User: The target is a HEAT repeat domain-containing protein from Priestia: MLLDKLKKELNNGGLENALDTIEKIGLMQDYTTVPTLINYLVSTNNNMLRDALAIALADIGDHQAIEPLIGLLKSPKTLKSRGTLLYALESFNCSNYAELITELLFENNFEVSRQAFILLEAQMLHISNDVKTECIKRIKQELRKTPDKVQFLTESIDLFLDN

The starting binder is a nanobody: QVQLVESGGGLVQAGGSLRLSCAASGRIPSNYVVGWFRQAPGKERDIVAAIVLRPPMTYYADSVKGRFTISRDNAKNTVYLQMNSLKPEDTAVYYCNAAPLSSSEYSSRGSWGQGTQVTVSS

Predicted starting complex, target first:
Amino acid sequence: MLLDKLKKELNNGGLENALDTIEKIGLMQDYTTVPTLINYLVSTNNNMLRDALAIALADIGDHQAIEPLIGLLKSPKTLKSRGTLLYALESFNCSNYAELITELLFENNFEVSRQAFILLEAQMLHISNDVKTECIKRIKQELRKTPDKVQFLTESIDLFLDN
Amino acid sequence: QVQLVESGGGLVQAGGSLRLSCAASGRIPSNYVVGWFRQAPGKERDIVAAIVLRPPMTYYADSVKGRFTISRDNAKNTVYLQMNSLKPEDTAVYYCNAAPLSSSEYSSRGSWGQGTQVTVSS
């Protein structure tokens, strides 16, 4: 069983093999693996392993992954690796977290700010008008402080206005 | 899967310019990152520049800022890297990549080209 293989590979320090096994688990869409994958996702300090687990959970699409993925966006240990977490969240309805995702637009990391924009666009039909108004207000505040990001932040405001 | 073909490499003297092209066999989605990477002998493959159309963003490594310009021609399914003020340390094989993530090394969702050699003589 692929899950038993993964457990052995992680215990023996076989990272390359473990990454390959995780990809296979995700492609098979075996939702029974989800609780175990989530436990590894939240416990690992290895960015490559976390990224592979997040992608596999997105491939499976089980809603159990939403809260763990969101929680990791707030964790200090993911400061350098949040772009893949945001990419994974595109497979889910996480519109309740629109304000958190809006804060990630302001990151100086190219992948994080880009993926935050893409994720907000995917969620837009489920975001309430009150929340959209608060997000726009927050983006306008940041725009005044970062004139070198005018094009990107203006597009981000338009995203909320045009939807 | 979209196929990518790099061209425009060659030998050039320091201070010179080259324009690299990355031609795609089909349309690249507007939210994909198209990036240029380079690998010098004995070194890891490093990102040089990247472009996304939606949202409209570009990225440049610190070592190339102000000298290199990335651009995209959607009508031709082609991404360009204009390289000015070339230095010997820019010598490398340059690769084009198109993927939904800029860190697509562990994902089979991206496409790579075959590479084009750039050699800058002092």

Where do they meet?

Advisor: On the target's helices. Every structure and outcome here is computed, not measured. Numbering runs sequentially along each chain, without an antibody scheme.

The binder's CDR1 and CDR2 loops gather around target Phe110 and Arg114, with CDR2 extending to Phe117, Glu121 and Phe152. CDR3 meets target Asp59, Thr84, Tyr87 and Glu111. Each trial modifies the reference, meaning the best design so far.

User: Could R109N cost the binder some of its grip?

Advisor: Yes, the predicted grip loosens greatly. In CDR3, Arg109 forms a salt bridge with target Asp59, which a shorter, neutral asparagine cannot do. Losing that charge or reach may be responsible, but the variant cannot be placed reliably. The start remains the reference.

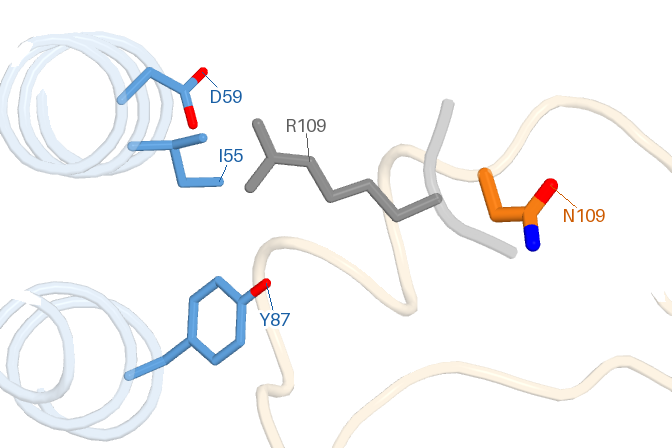
R109N overlaid on the earlier pose, with the old side chain gray, the new one orange, and target Ile55, Asp59 and Tyr87 blue. These views use one predicted model apiece and draw its polar contacts as dashes; the text goes by what most predictions agree on, which may be fewer bonds.

User: Is complex formation favoured or disfavoured by N31G/V33I/R54G/S102L?

Advisor: Strongly disfavoured in the prediction, so the set is dropped. In the reference, binder Asn31 and Val33 contact target Arg114, Arg54 pairs with target Glu121, and Ser102 hydrogen-bonds to target Glu111. Glycine and leucine lack the side-chain groups for those last two bonds, though without a dependable pose the cause stays open.

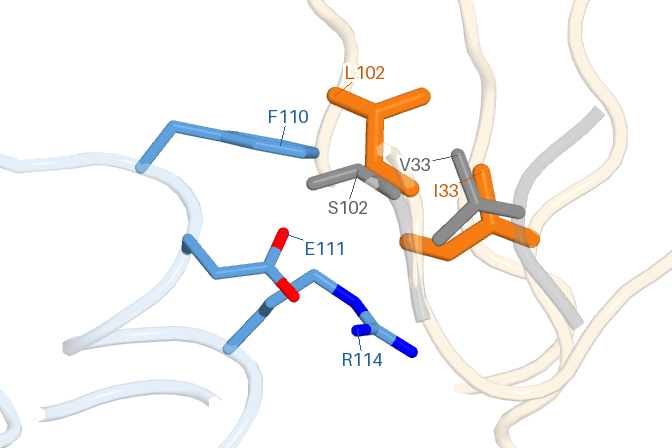
S102L and V33I with target Phe110, Glu111 and Arg114.

User: Consider L101I/S102F/E105L/S108R. Does it raise, lower or preserve binding?

Advisor: It raises predicted binding and becomes the reference. In CDR3, Leu105 packs against target Leu19, Met48, Asp51 and Ala52, where glutamate had no lasting contact. Binder Arg108 and Arg109 gain salt bridges to target Glu16, and Arg109 also to Asp20. Ile101 adds target Gly83 and Gln115, while Phe102 gives up serine's side-chain bond. Hydrophobic and positive groups plausibly suit this greasy, acid-rimmed patch, but no substitution earns individual credit.

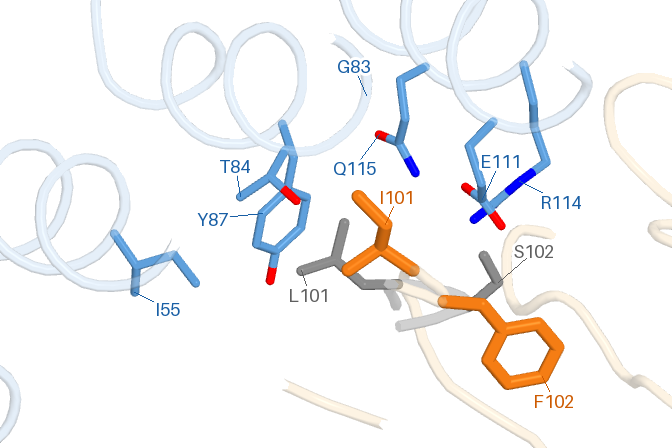
L101I and S102F with target Thr84, Tyr87, Glu111 and Gln115.

User: What does V33F/Y59E/P100A/F102Q do to the strength of the complex?

Advisor: It sharply weakens the modelled complex and is discarded. No trustworthy pose emerges. In the reference, binder Val33 and Tyr59 rest against target Phe110, and Pro100 against target Tyr87, while Phe102 makes little contact. Extra bulk or charge beside Phe110, or a floppier CDR3, could each hurt.

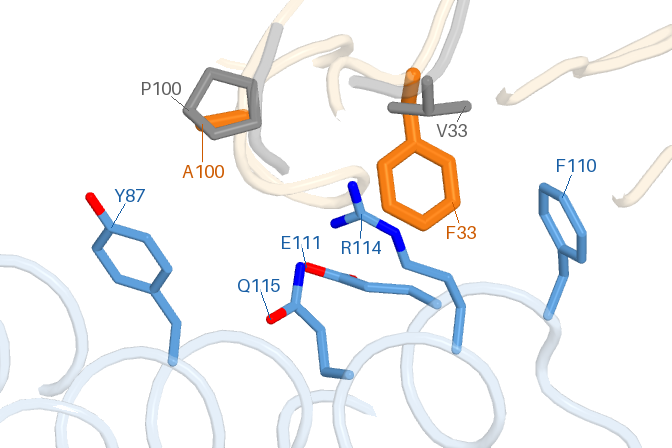
P100A and V33F with target Tyr87, Phe110 and Arg114.

User: Predict the consequence of P56S for target engagement.

Advisor: Probably stronger engagement, and Ser56 joins the reference. This CDR2 proline only packs against target Gln151 and Glu155. Serine hydrogen-bonds to Gln151 and, through its backbone, to Glu155. It supplies a hydroxyl and a backbone NH that proline lacks, which likely suits this polar edge, although CDR3 contacts also rearrange.

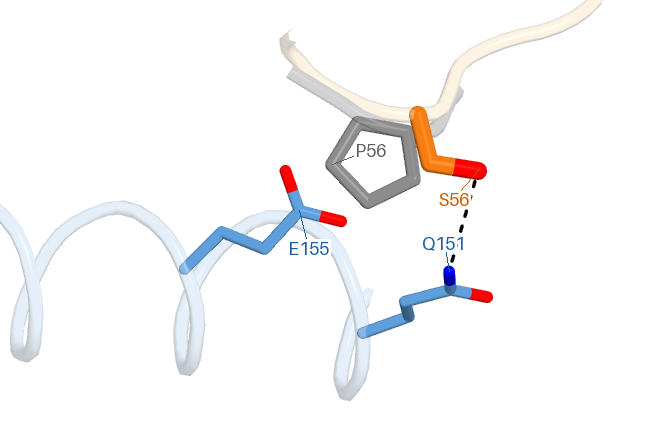
P56S with target Gln151 and Glu155.

User: Could Y32S/S103R loosen the binder's grip?

Advisor: Yes, the computed grip is far looser, so the reference stands. Binder position 32 only grazes target Arg114 either way. Arg103, replacing a lightly engaged serine, bonds to target Glu111 and the Lys80 backbone. However, binder Ser104 and Leu105 lose target Asp51, and Phe102 loses a backbone bond to Glu111. Accommodating arginine may disturb the surrounding loop.

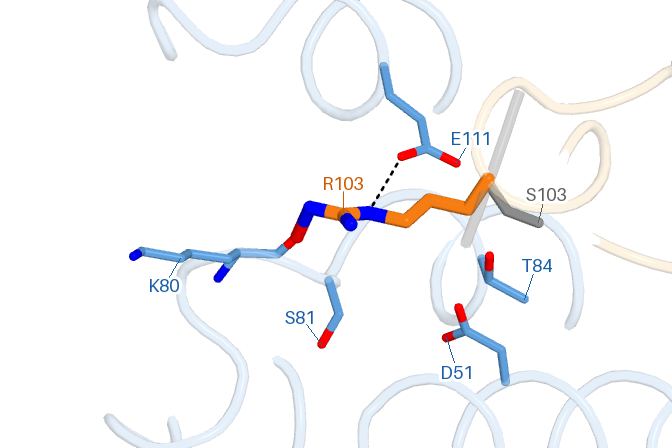
S103R with target Asp51, Lys80, Thr84 and Glu111.

User: Does V52I/R54T/I101L/L105I favour or disfavour complex formation?

Advisor: It is predicted to disfavour it heavily and is not kept. Binder Ile52 and Leu101 maintain their packing, but Thr54 loses arginine's contacts with target Phe117 and Glu121. Ile105 only skims the patch that leucine covers. Lost reach and charge at 54, and altered branching at 105, are the likeliest causes.

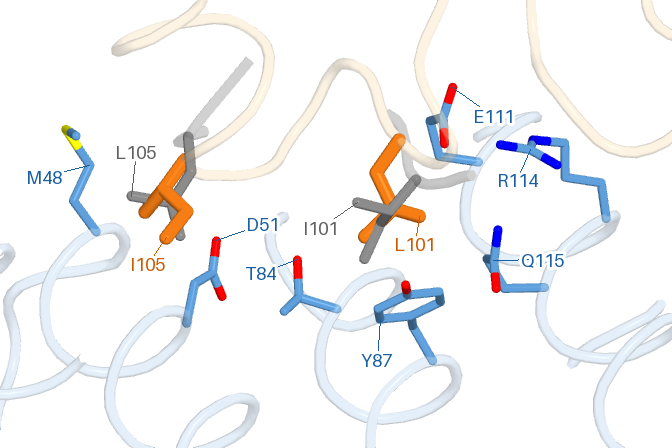
I101L and L105I with target Met48, Asp51, Thr84 and Tyr87.

User: Consider V52S/S103G. Is binding raised, lowered or preserved?

Advisor: Raised, by prediction, and both substitutions enter the reference. Binder Ser52 still lies against target Phe110 and hydrogen-bonds to Arg114, where valine only packed. Gly103, like serine, makes little contact, and its neighbour Phe102 loses a backbone bond to target Glu111. The new hydroxyl, greater loop freedom or both may account for the gain.

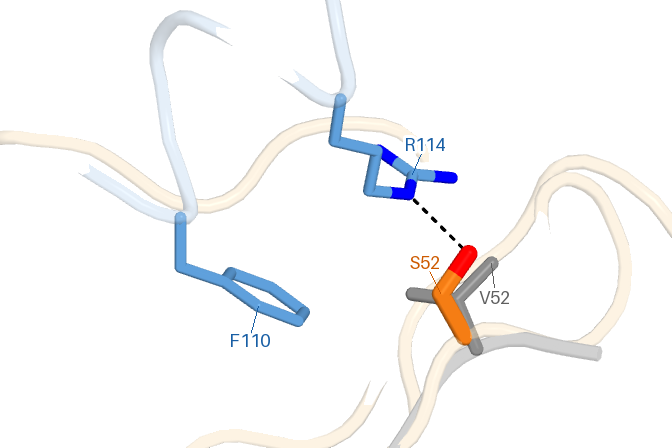
V52S with target Phe110 and Arg114.

User: How does F102L/R108G affect the strength of the complex?

Advisor: Nothing notable is predicted, and the reference stays. Gly108 loses salt bridges to target Glu16, Asp20 and Glu23, while Leu102 trades packing on target Phe110 for a backbone bond to Glu111. New contacts may compensate: binder Tyr106 meets target Ile55, and binder Arg109 pairs with target Asp59.

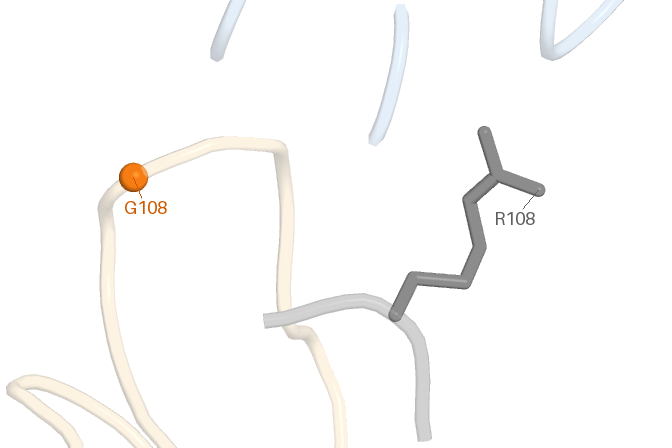
R108G with the old binder overlaid on the new pose and no target residue near enough to draw.

User: What is the expected consequence of M57Q/S104N for engagement?

Advisor: Probably weaker engagement, so neither is retained. Binder Gln57 keeps target Phe110 and Phe152 but loses Arg114. Asn104 loses serine's hydrogen bond to target Asp51 and its packing on Asn47 and Met48, and neighbouring Leu105 also loses packing. Glutamine may be too polar for its aromatic surroundings, or asparagine too large.

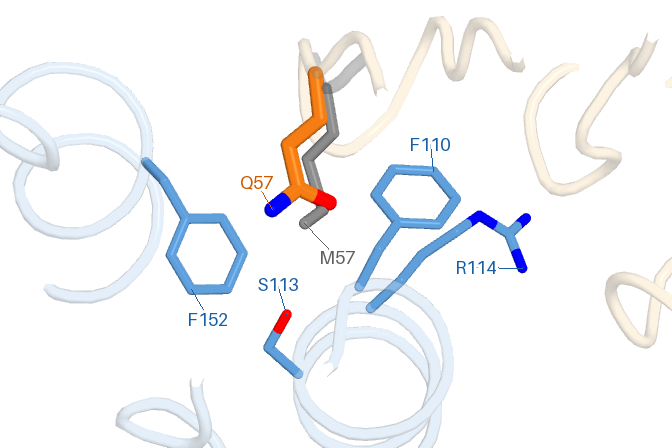
M57Q with target Phe110, Ser113, Arg114 and Phe152.

User: Could V33M/T58P/P100D/R108H cost some grip?

Advisor: Yes, the modelled grip loosens, and the reference holds. Binder Met33 and Asp100 keep their predecessors' partners, while Pro58 loses a faint contact. His108 meets target Glu16 and Met48 without arginine's salt bridges. Binder Ser52 loses its bond to target Arg114, and Met57 its packing on target Phe110 and Arg114. Since removing Arg108 was tolerated earlier, this CDR2 disturbance may matter more.

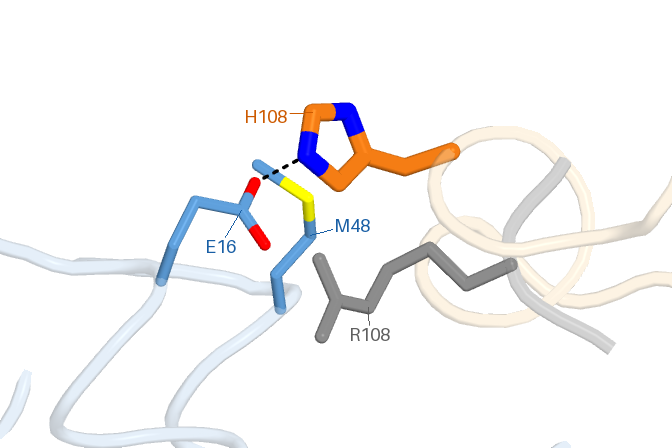
R108H with target Glu16 and Met48, the old binder overlaid on the new pose.

User: Is complex formation favoured or disfavoured by R54Q/P55T?

Advisor: Greatly disfavoured, as computed, and the pair is dropped. Binder Gln54 replaces the salt bridge to target Glu121 with a hydrogen bond. Thr55 keeps target Phe117 but loses proline's contacts with Arg114 and Phe152. The pose shifts and CDR1 contacts fall away, suggesting that the original pair helps position the binder.

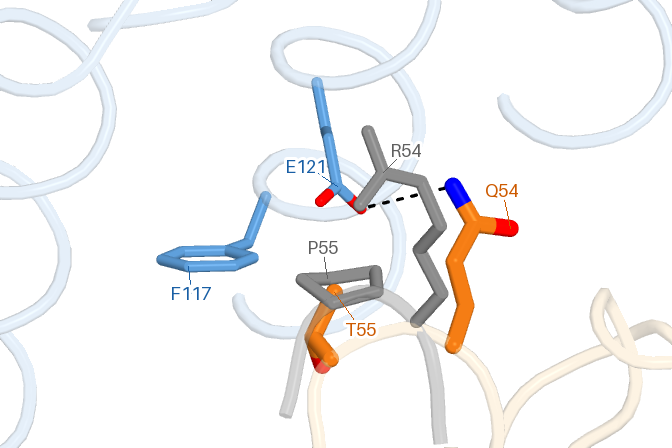
P55T and R54Q with target Phe117 and Glu121, the old binder overlaid on the new pose.

User: Consider S52G/S56R/F102Y/R109K. Does binding rise, fall or hold?

Advisor: Predicted binding falls steeply, leaving the reference unchanged. The binder serines' hydrogen bonds to target Arg114, Gln151 and Glu155 disappear. Tyr102 leaves target Phe110, and Lys109 leaves target Ile55. With losses across both CDR2 and CDR3, no single substitution can be blamed.

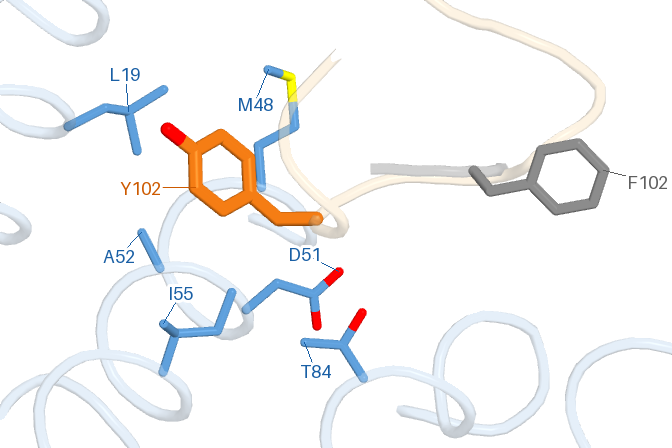
F102Y with target Met48, Asp51, Ile55 and Thr84, the old binder overlaid on the new pose.

User: What does N31F/V33E/G103L/L105Y do to the complex?

Advisor: It is expected to weaken it and is set aside. Binder Phe31 keeps the backbone bond to target Arg114, Leu103 packs against target Thr84, and Tyr105 adds target Leu19, Glu23 and Ile55. Glu33 pairs with target Arg114 but leaves Phe110 and sits near the negative Glu111. That repulsion, or binder Ser104 losing its contacts, may outweigh the additions.

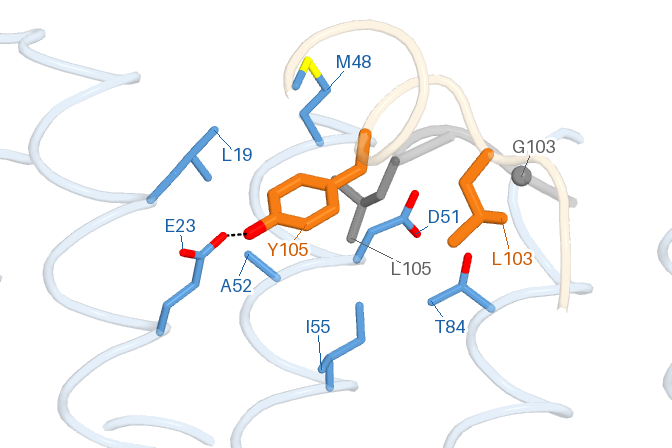
L105Y and G103L with target Leu19, Glu23, Met48, Ile55 and Thr84.

User: Predict the effect of Y32D on engagement.

Advisor: Probably no change, and the reference keeps Tyr32. Either residue at this CDR1 position merely brushes target Arg114, which may explain the tolerance. Binder Arg108 loses its salt bridge to target Glu23 at no evident cost.

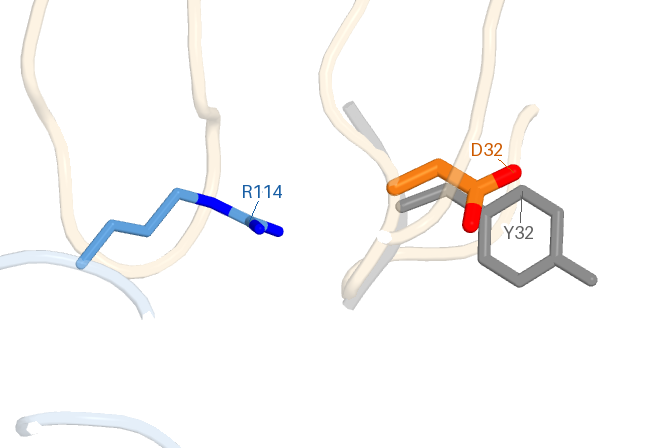
Y32D with target Arg114.

User: Could R54Y/P55K/S56P/R109K reduce the binder's grip?

Advisor: Yes, the predicted grip loosens severely, and none is carried forward. The variant has no reliable placement, so any explanation is tentative. It removes the charge that pairs with target Glu121, puts lysine where proline meets target Phe117 and Phe152, and eliminates binder Ser56's hydrogen-bond donors. It also replaces the arginine lying against target Ile55.

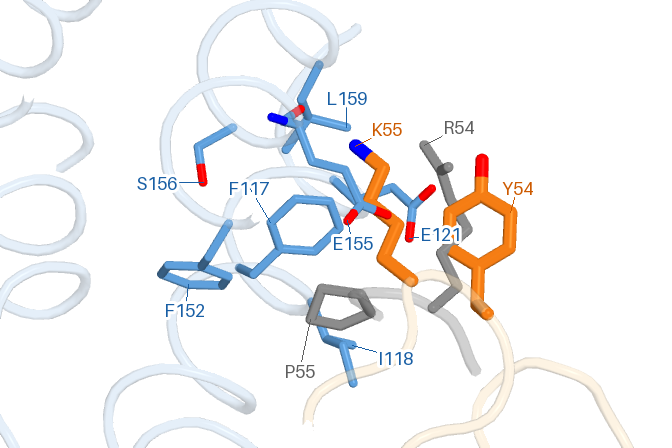
P55K and R54Y overlaid on the earlier pose, with target Phe117, Glu121, Phe152 and Glu155.

User: Is complex formation favoured or disfavoured by I101S?

Advisor: Strongly disfavoured in the model, so Ile101 stays. Isoleucine packs against target Tyr87. Serine instead hydrogen-bonds to target Thr84 and Glu111, while binder Ser104 and Leu105 lose target Met48. A hydrophobic side chain here appears to seat CDR3 in a way that the added hydrogen bonds cannot.

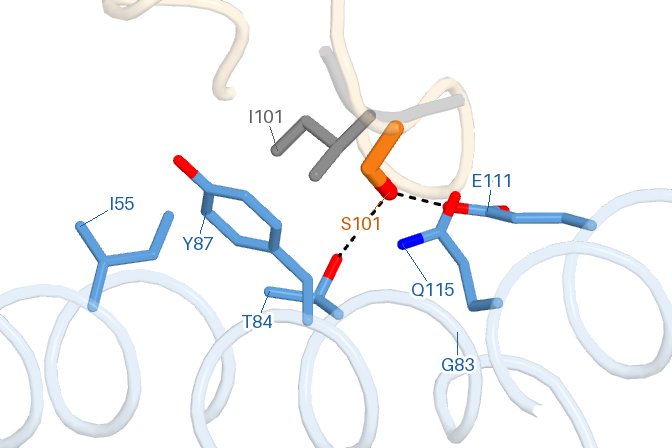
I101S with target Thr84, Tyr87 and Glu111.

User: Which design is best overall?

Advisor: The one carrying V52S/P56S/L101I/S102F/S103G/E105L/S108R, predicted to bind far better than the start: QVQLVESGGGLVQAGGSLRLSCAASGRIPSNYVVGWFRQAPGKERDIVAAISLRPSMTYYADSVKGRFTISRDNAKNTVYLQMNSLKPEDTAVYYCNAAPIFGSLYSRRGSWGQGTQVTVSS

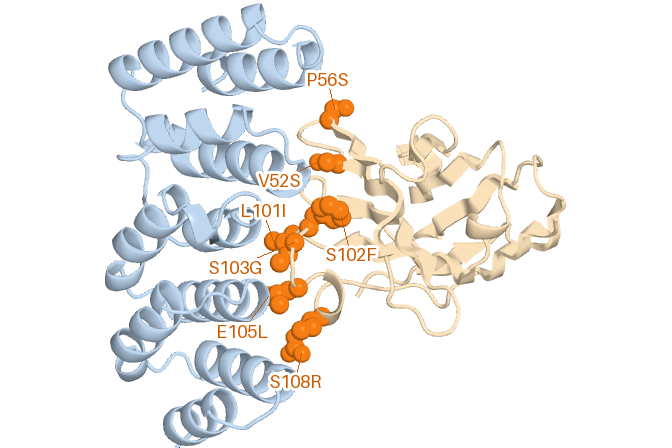
The whole final complex, with the target pale blue, the binder pale orange and side chains that differ from the start as orange spheres.

User: What does this target want from a binder?

Advisor: The predictions favour nonpolar packing around target Phe110, supplied by binder Val33, Ala50, Met57, Tyr59 and Phe102. Nearby, they favour small hydrogen-bonding residues: Ser52 for target Arg114, and Ser56 for target Gln151 and Glu155. Binder Arg54 and Pro55 cover target Phe117, with arginine also pairing with Glu121. Every variant lacking Arg54 fares much worse, though none changes it alone.

In CDR3, they favour a hydrophobic residue at 101 against target Tyr87, with Ser104 and Leu105 against target Met48 and Asp51, and arginine at 109. Arg108 complements the target's acidic patch but appears dispensable in at least one combination. Among these preferences, only those at binder positions 56, 101 and 109 rest on single substitutions.

The predictions argue against serine at 101 and asparagine at 109 and, less certainly, against bulk at 103 or acidic residues beside target Phe110 and Glu111. New contacts often fail to improve predicted binding when the neighbouring loop loses its packing.